Designing a minibinder against GrpE

The binder covers a mostly helical surface of GrpE from an Omnitrophica bacterium: a long hydrophobic strip, rich in phenylalanine, methionine and isoleucine, with acidic residues along one edge and arginine-bearing strands along the other. The binder's 63 residues form two helices that lie against it.

Target sequence: MRKKKEEKPILGPDEVSEDIALLKEKADKCDEYESKYLKVHAEYENTRRRLEKEKNDHMKFANENIIARLFPIMDNFDMAFVSMEKAEDKSAVMEGIKMVQKEFHKVLGDNGVEKISTEGQKFDPNFHEAVMMVETEEYPDGAIMEEVRSGYTLNGRLLRPAQVKIAKNDKG

Starting binder sequence: SEALRELARRFSSIRRQMEEYMRRRREEDDDDDDDEDSEELDQIIAQLADALDQLLELLEAAS

This is the structural model for those sequences.
């Protein structure tokens, strides 16, 4: 025979009516807070999306500006190359090409292209690519021993990882 | 210069990619594959930086 579940004390009409009113008040407050939360959350999401779009639009404009500034320099290189094919004294044309190359680097640097640091650094897969592991006891495990190829970022975004040799040290 | 001629062809290829990128940007105002556009730009800049490193190495060897 199964026992009946426990019973709550019987309340009088006034006590039952007061409990119902209290429960309705708490339910109304809960609904009010939930509605406010949903409204604030929706406003936050709308603001976040708008700010992301504005950020993306600004990035697109900045990227187009970088490309547009590079075209005249590409023109200068093309002209220098044509002069190289025809020149009797190629050393003067080579100096002109060096100046064009320096101008390229300046435009890139002015627009947020930065070289990735490797000297004195520990390998970071977010910025480095290991092309060789060298067993050694002279360096801590995972330390960068040598930069094989330069890496770059654009305004913090990875363009090309730096290629590095890293130490493999079982002793630590 | 065969090495310089090869670099000149590489720069010409990069220029064509830059021109294509700019043309598509003008034609696709609101249809955005922002991630693909960002990846394409990153590839163009990385290729240019690499070609400039190769040019610098060639110029230093010629000095």
């Amino acid at each position: 025979m199964r026992k009946k579940k426990e019973e709550k004390p019987i309340l009088g009409p006034d006590e039952v009516s007061e409990d119902i009113a209290l429960l309705k008040e708490k339910a109304d407050k809960c609904d009010e807070y939930e509605s406010k939360y949903l409204k604030v959350h929706a406003e936050y999401e709308n603001t976040r999306r708008r700010l992301e779009k504005e950020k993306n639009d600004h990035m697109k404009f900045a990227n187009e500006n970088i490309i547009a500034r590079l075209f005249p320099i590409m023109d200068n290189f093309d002209m220098a190359f044509v002069s190289m094919e025809k020149a009797e004294d190629k050393s003067a044309v080579m100096e002109g090409i060096k100046m064009v190359q320096k101008e390229f680097h300046k435009v890139l640097g002015d627009n947020g292209v930065e070289k990735i640091s490797t000297e004195g650094q520990k390998f970071d897969p977010n910025f480095h690519e290991a092309v060789m592991m060298v067993e050694t006891e002279e360096y801590p495990d995972g330390a960068i021993m040598e930069e094989v190829r330069s890496g770059y970022t654009l305004n913090g975004r990875l363009l090309r990882p730096a290629q590095v040799k890293i130490a493999k040290n079982d002793k630590g | 210069s065969e090495a310089l001629r090869e670099l000149a062809r590489r720069f010409s290829s990069i220029r064509r990619q830059m021109e294509e990128y700019m043309r598509r940007r003008r034609e696709e105002d609101d249809d955005d594959d922002d991630d693909e556009d960002s990846e394409e730009l990153d590839q163009i800049i990385a290729q240019l930086a690499d070609a400039l490193d190769q040019l610098l190495e060639l110029l230093e060897a010629a000095s």

Structures and outcomes alike are computed, not measured: each change in binding reflects how a structure prediction model scores that variant's interface. Every candidate is made from the best design so far and compared with it, and all substitutions are in the binder.

1. Q: What happens with valine in place of Asp53 and histidine in place of Leu59, both in helix 2? A: Predicted binding is reduced, and the starting design stays. Asp53 has a hydrogen bond to the target's Tyr152 and a salt bridge to its Arg160, neither of which valine can make. Leu59 rests against target Met94, Ile97 and Lys98, where histidine may be too polar. The candidate cannot be placed reliably, and either substitution could be responsible.

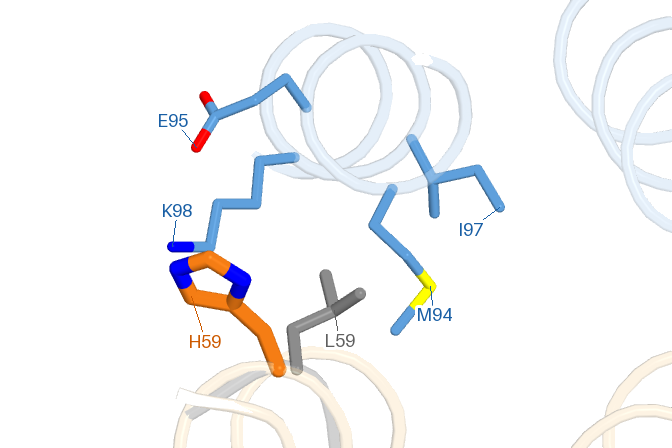
Histidine in place of Leu59, overlaid on the earlier pose near target Met94, Ile97 and Lys98, with the old side chain gray, the new one orange and target residues blue. In every panel, a dashed line is a polar contact in that particular model; some don't hold up in repeat predictions, and the text doesn't count them.

2. Q: How does asparagine in place of Arg15, in helix 1, fare? A: The predicted effect is negative, so arginine stays. It lies across the target's Met74 and forms salt bridges with its Asp75 and Asp78. The new pose is uncertain, but a short, neutral asparagine could not supply that charge pairing.

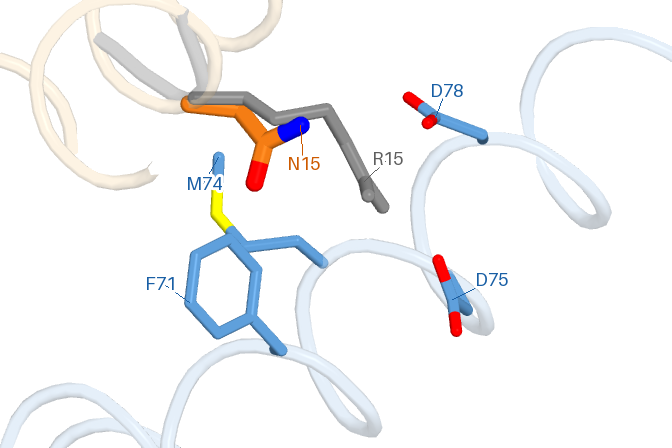
Asparagine in place of Arg15, overlaid on the earlier pose beside target Met74, Asp75 and Asp78.

3. Q: What does methionine in place of Ala62, at the end of helix 2, do? A: Predicted binding is essentially unchanged, and the substitution is not kept. Alanine only grazes the target's Met94, while methionine settles against it. Extra contact this near the binder's tip appears to matter little.

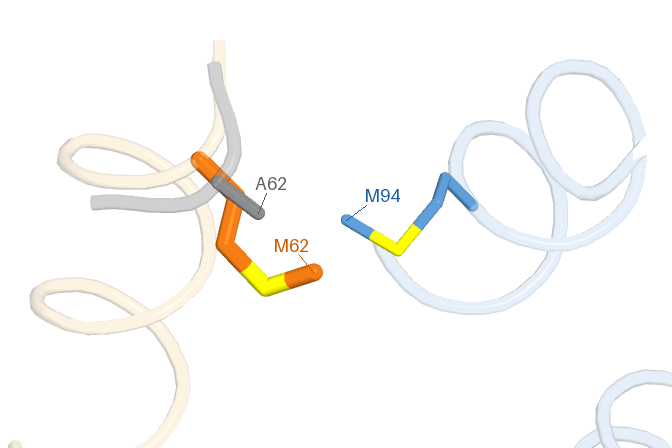
Methionine in place of Ala62, next to target Met94.

4. Q: What follows from alanine in place of Asp34, early in helix 2? A: Predicted binding is greatly improved, making this the best design so far. Aspartate's salt bridge to target Lys60 gives way to alanine's contact with target Asn56. Elsewhere, binder Phe11, Ile14 and Tyr21 gain contacts with target Phe81, Met74 and Glu64, respectively, while the far end of helix 2 loses some. Position 34 lies in a long acidic run, so alanine may ease charge repulsion and steady the helix.

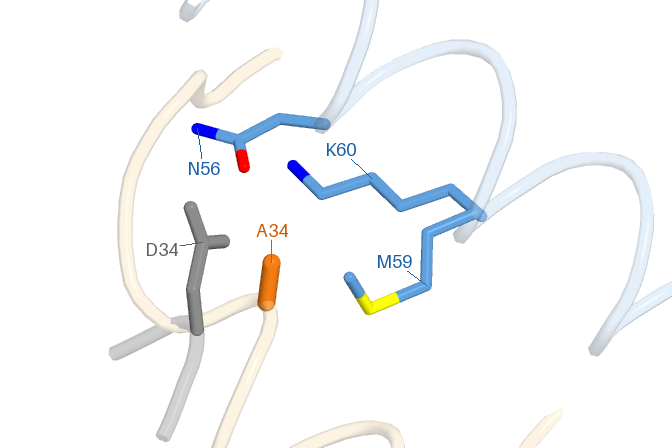
Alanine in place of Asp34, with target Asn56, Met59 and Lys60.

5. Q: What about leucine in place of Phe11 and phenylalanine in place of Tyr21, both in helix 1? A: This is a much poorer predicted binder, and it is dropped. Leucine keeps Phe11's target partners, Met74, Phe77 and Phe81, though with a smaller surface. Without its hydroxyl, residue 21 still meets target Asn63 and Ile67 but leaves Glu64, and binder Asp37 loses its hydrogen bond to Asn63. These modest shifts do not fully explain so large a loss.

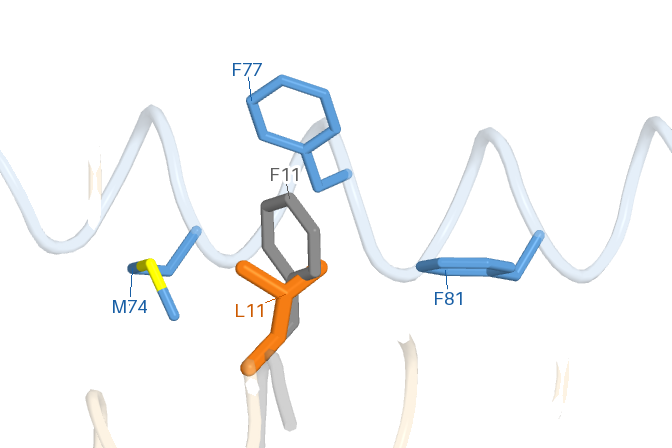
Leucine in place of Phe11, among target Met74, Phe77 and Phe81.

6. Q: How does the complex respond to proline in place of Asp31, early in helix 2? A: Proline is predicted to destabilize it greatly and is rejected. Aspartate only brushes target Lys60, and proline makes no lasting contact. Binder Tyr21 and Arg25 lose their packing against target Glu64, among other shifts, suggesting that proline's rigid ring disturbs the backbone and alters how both helices sit.

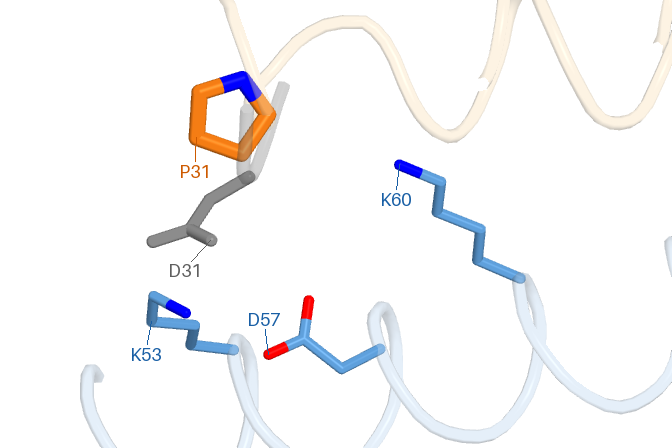
Proline in place of Asp31, near target Lys53, Asp57 and Lys60.

7. Q: What is the effect of leucine in place of Tyr21 on its own? A: The predicted effect is strongly negative, so tyrosine remains. Its ring spans the target's Asn63, Glu64 and Ile67. No dependable pose emerges with leucine, which probably lacks the reach and polar tip to cover this mixed patch.

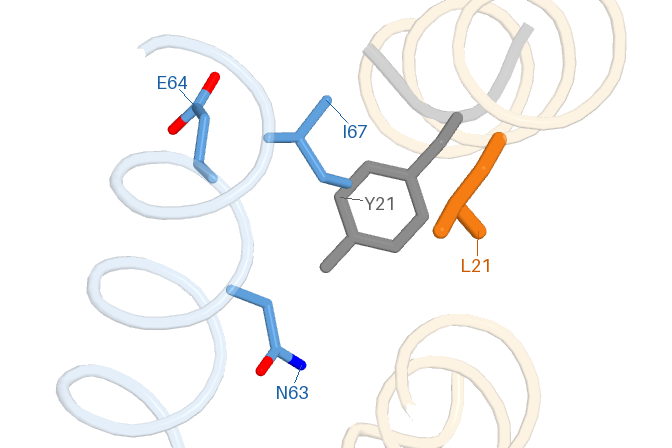
Leucine in place of Tyr21, with target Asn63, Glu64 and Ile67.

8. Q: What comes of tyrosine in place of Phe11 and leucine in place of Met22, in helix 1? A: The candidate is far inferior by the score and is discarded. Its placement is uncertain. Tyrosine would bring a hydroxyl into the oily patch of target Met74, Phe77 and Phe81, while branched leucine may fit target Ile67 and Phe71 less well than flexible methionine does.

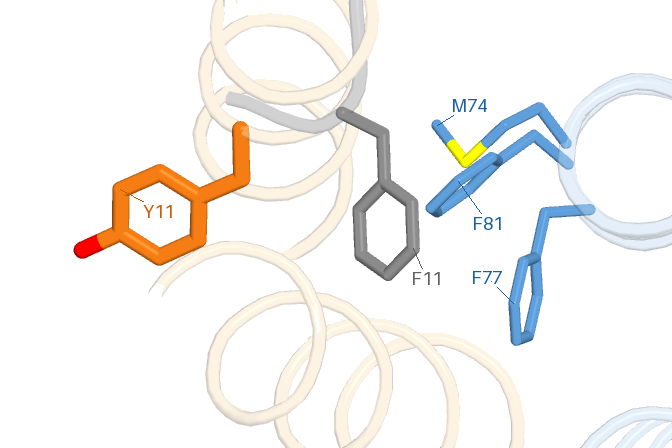
Tyrosine in place of Phe11, overlaid on the earlier pose among target Met74, Phe77 and Phe81.

9. Q: How do lysine in place of Leu48 and phenylalanine in place of Leu59, in helix 2, perform? A: Predicted binding is sharply reduced, and both leucines stay. Leu48 nestles among target Leu70, Met74 and Phe104, and Leu59 among target Met84, Met94 and Ile97. With no trustworthy pose for the candidate, a buried lysine charge is a plausible cause, though phenylalanine could also crowd its site.

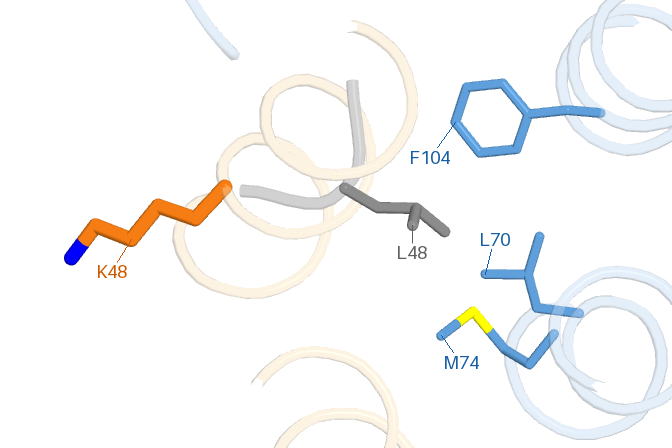
Lysine in place of Leu48, overlaid on the earlier pose by target Leu70, Met74 and Phe104.

10. Q: What does alanine in place of Ile44, midway along helix 2, do? A: It is predicted to destabilize the complex greatly and is not kept. Isoleucine leans on the target's Ile67, and without it the binder cannot be positioned with confidence. Trimming this side chain probably leaves a gap in the hydrophobic packing.

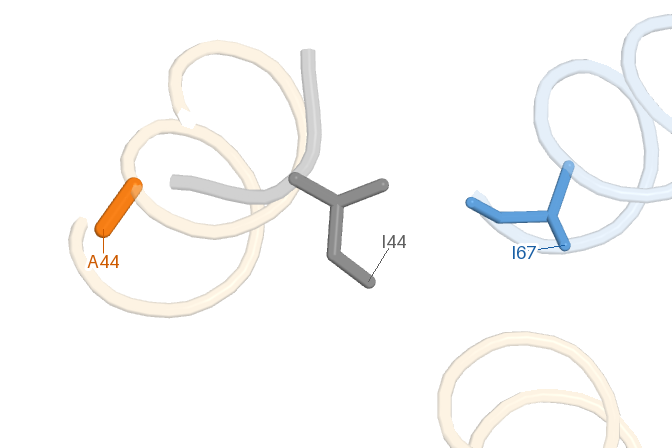
Alanine in place of Ile44, overlaid on the earlier pose beside target Ile67.

11. Q: What happens with histidine in place of Asp42 and methionine in place of Leu56, in helix 2? A: Predicted binding is about the same, and neither is adopted. Histidine keeps aspartate's contact with target Leu159 but loses its salt bridge to target Arg157. Leu56 only skims target Ile97 and Gln101, whereas methionine lies against target Lys98 and Gln101. The loss and gain may cancel, or both may be minor.

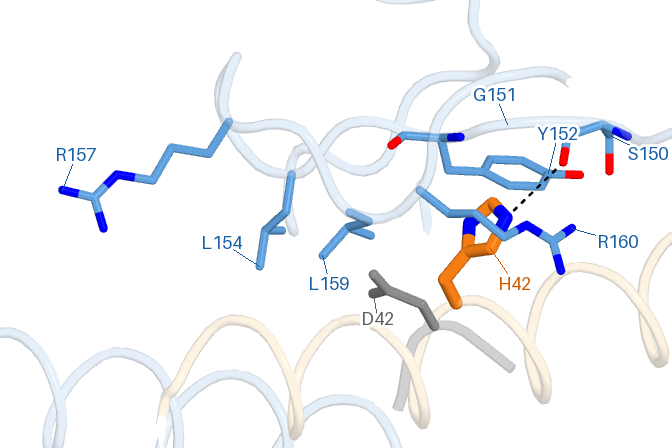
Histidine in place of Asp42, near target Tyr152, Arg157, Leu159 and Arg160.

12. Q: What about methionine in place of Ala8, in helix 1, with tryptophan in place of Ala34? A: The predicted effect is negative, so both alanines remain. Residue 8 touches target Phe81 either way, while tryptophan extends residue 34's reach from target Asn56 to Met59 and Lys60. The added contacts do not explain the decline, though the extra bulk may be awkward at either site.

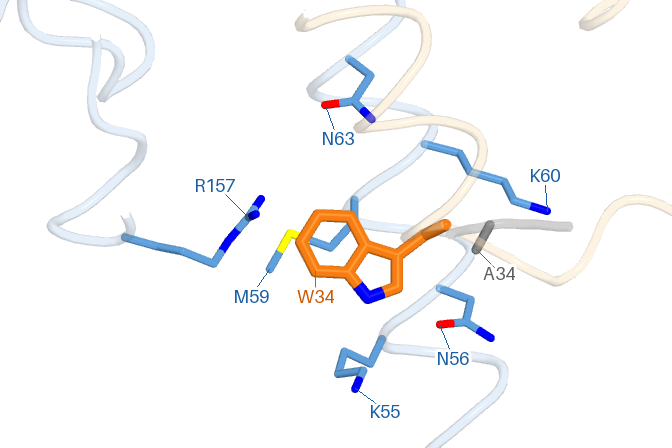
Tryptophan in place of Ala34, with target Asn56, Met59 and Lys60.

13. Q: How does tryptophan in place of both Leu7 and Asp42, one in each helix, fare? A: This is a poorer predicted binder and is set aside. Trp7 presses on target Phe81, which leucine hardly reaches. Trp42 covers target Tyr152, Leu159 and Arg160 but gives up the salt bridge to Arg157. Binder Phe11, Ile44 and Leu48 lose touch with target Phe81, Ile67 and Leu70, respectively, so the large rings may gain edge contact at the center's expense.

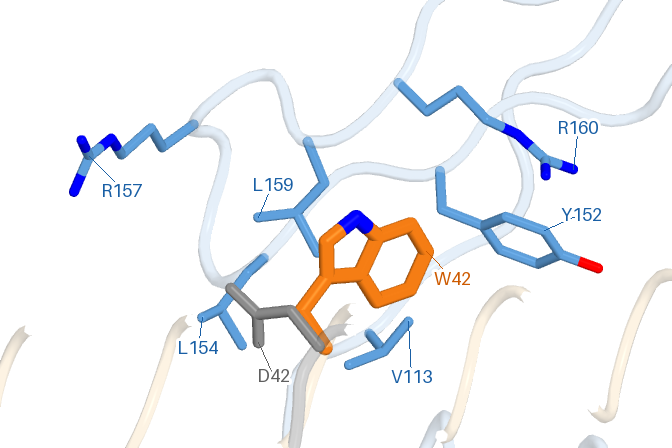
Tryptophan in place of Asp42, beside target Tyr152, Arg157, Leu159 and Arg160.

14. Q: What results from leucine in place of Met22 with phenylalanine in place of Asp53? A: Predicted binding is greatly reduced, and the pair is dropped. Met22 lies on target Ile67 and Phe71, and Asp53 has a salt bridge to target Arg160 that phenylalanine cannot form. The new pose is unresolved. Leu22 also appears in candidate 8, which casts suspicion on it, but neither candidate isolates it.

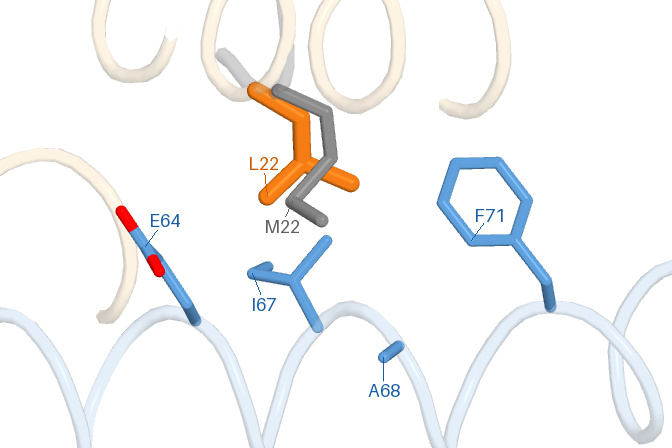
Leucine in place of Met22, overlaid on the earlier pose near target Glu64, Ile67 and Phe71.

15. Q: What do methionine in place of Ile14, in helix 1, and tyrosine in place of Glu60, late in helix 2, do? A: Their predicted effect is strongly negative, and neither is kept. Tyrosine lies against target Met94 and Lys98, where glutamate makes little contact. However, methionine only grazes Ile14's target partner, Met74, and binder Leu48 parts from target Leu70. Looser central packing may outweigh the gain at the tip.

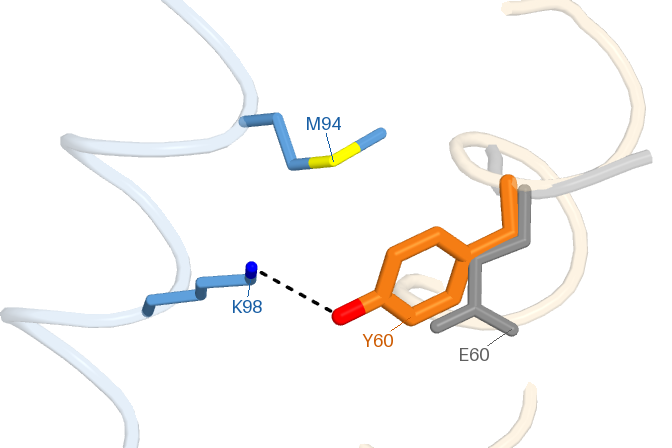
Tyrosine in place of Glu60, next to target Met94 and Lys98.

16. Q: What follows from tyrosine in place of Leu41 and lysine in place of Leu48, in helix 2? A: By the score the candidate is far inferior, so the leucines stay. No reliable pose is found. Tyrosine may be too large for Leu41's site against target Asn63, Ile66 and Ile67, and lysine again aims a charge at target Leu70, Met74 and Phe104. Their shares of the loss cannot be separated.

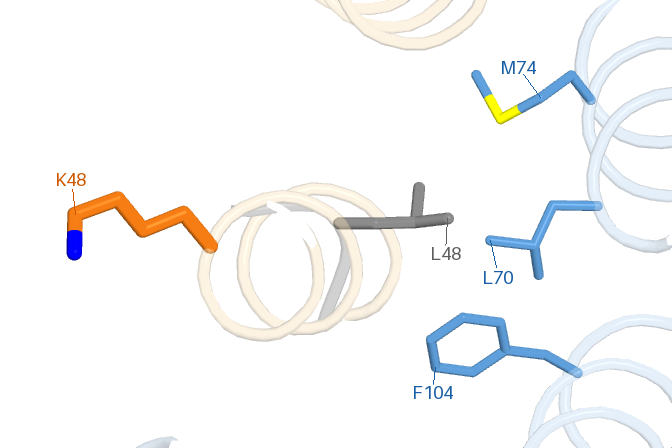
Lysine in place of Leu48, overlaid on the earlier pose among target Leu70, Met74 and Phe104.

17. Q: How do glutamine in place of Ser38 and leucine in place of Ala46, in helix 2, perform? A: Predicted binding is improved, and both join Ala34 in the best design so far. Glutamine preserves serine's hydrogen bond to target Asn63. Alanine scarcely reaches target Arg160, whereas leucine meets it along with target Tyr152 and Leu159, and binder Ile45 gains target Val113. Fuller coverage of the strands may outweigh losses such as binder Asp53's salt bridge, though neither substitution is tested alone.

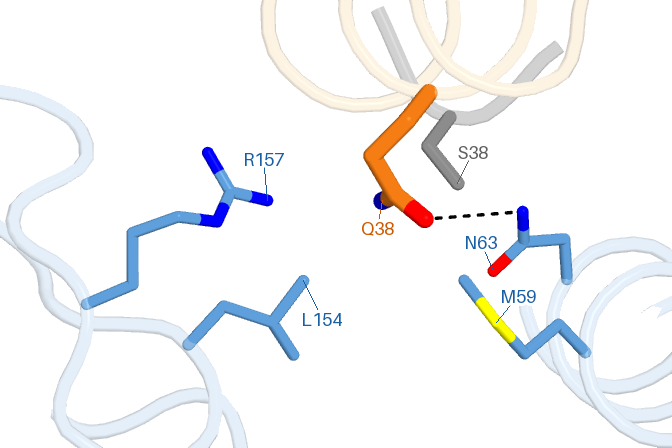
Glutamine in place of Ser38, with target Met59, Asn63, Leu154 and Arg157.

18. Q: What comes of isoleucine in place of Ala49 and serine in place of Leu52, in helix 2? A: Together they are predicted to stabilize the complex, and both are carried forward. Isoleucine keeps alanine's contacts with target Phe104 and Tyr152 and adds Leu108. Serine retains target Phe104 but gives up leucine's contacts with target Phe77 and Gln101. Shifting bulk by one helical turn may suit this surface, or one substitution may mask the other's cost.

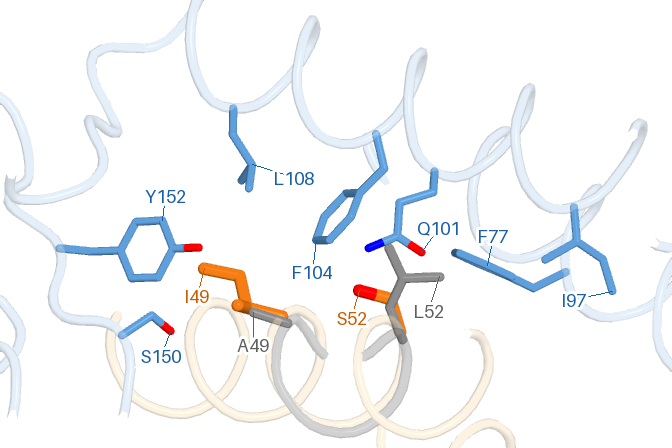
Isoleucine in place of Ala49 and serine in place of Leu52, near target Phe77, Gln101, Phe104, Leu108 and Tyr152.

19. Q: What happens with proline in place of Ala8 and arginine in place of Asp53? A: Predicted binding is effectively unchanged, and the pair is not adopted. Proline touches target Phe81 as alanine does, and residue 53 only brushes target Gln101 with either charge. Proline usually strains a helix, but no net cost shows here.

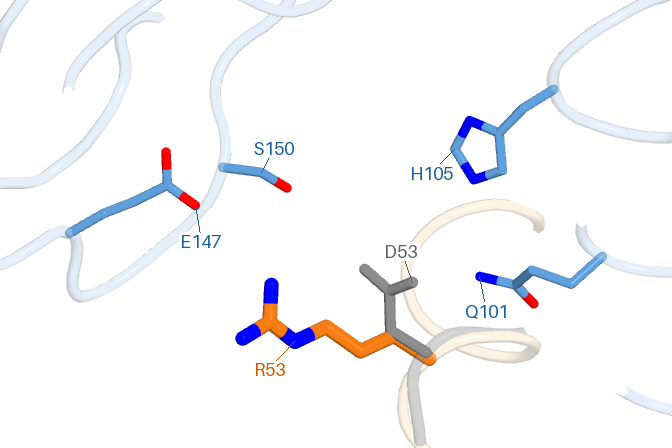
Arginine in place of Asp53, near target Gln101, His105, Glu147 and Ser150.

The best design overall is candidate 18, a far better predicted binder than the start, with a confidently modelled interface. It carries alanine in place of Asp34, glutamine in place of Ser38, leucine in place of Ala46, isoleucine in place of Ala49 and serine in place of Leu52.

Final binder sequence: SEALRELARRFSSIRRQMEEYMRRRREEDDDDDADEDQEELDQIILQLIDASDQLLELLEAAS

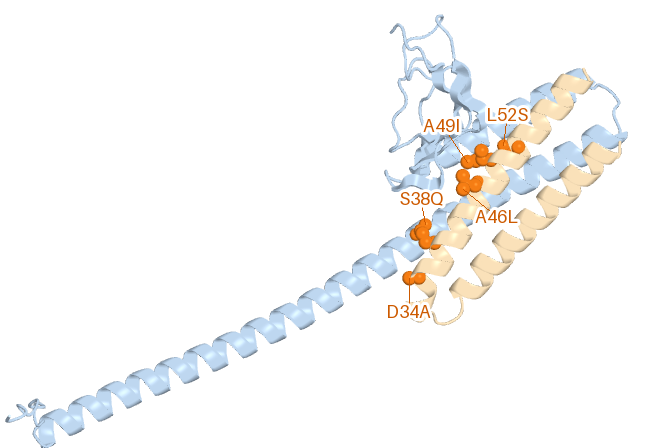
The whole final complex, with the target pale blue, the binder pale orange and side chains that differ from the start as orange spheres.

The predictions favor a binder that covers the target's hydrophobic strip with closely fitting nonpolar side chains. On helix 1, Phe11, Ile14, Met18 and Met22 follow the target from Phe81 through Met74 to Ile67. Single substitutions support keeping Arg15, a long cation facing target Asp75 and Asp78, and Tyr21, an aromatic ring over target Ile67.

On helix 2, the predictions favor aliphatic side chains at 41, 44, 48 and 59, with the most direct evidence for Ile44. They also favor Leu46 and Ile49, reaching toward target Leu159, Tyr152 and Leu108, at least when paired with Gln38 and Ser52. Binder Asp42 and Asp50 meet the target's arginines, though the salt bridge from 42 appears replaceable. At 34, in the acidic run, small, neutral alanine is strongly preferred to aspartate.

The predictions disfavor proline at 31, a trimmed side chain at 44 and, on paired evidence only, lysine at 48, leucine at 22 and replacements for Phe11. Candidates that add large aromatic rings at the margins gain local contacts yet are poorer predicted binders, so preserving the central fit appears to matter more than enlarging the interface.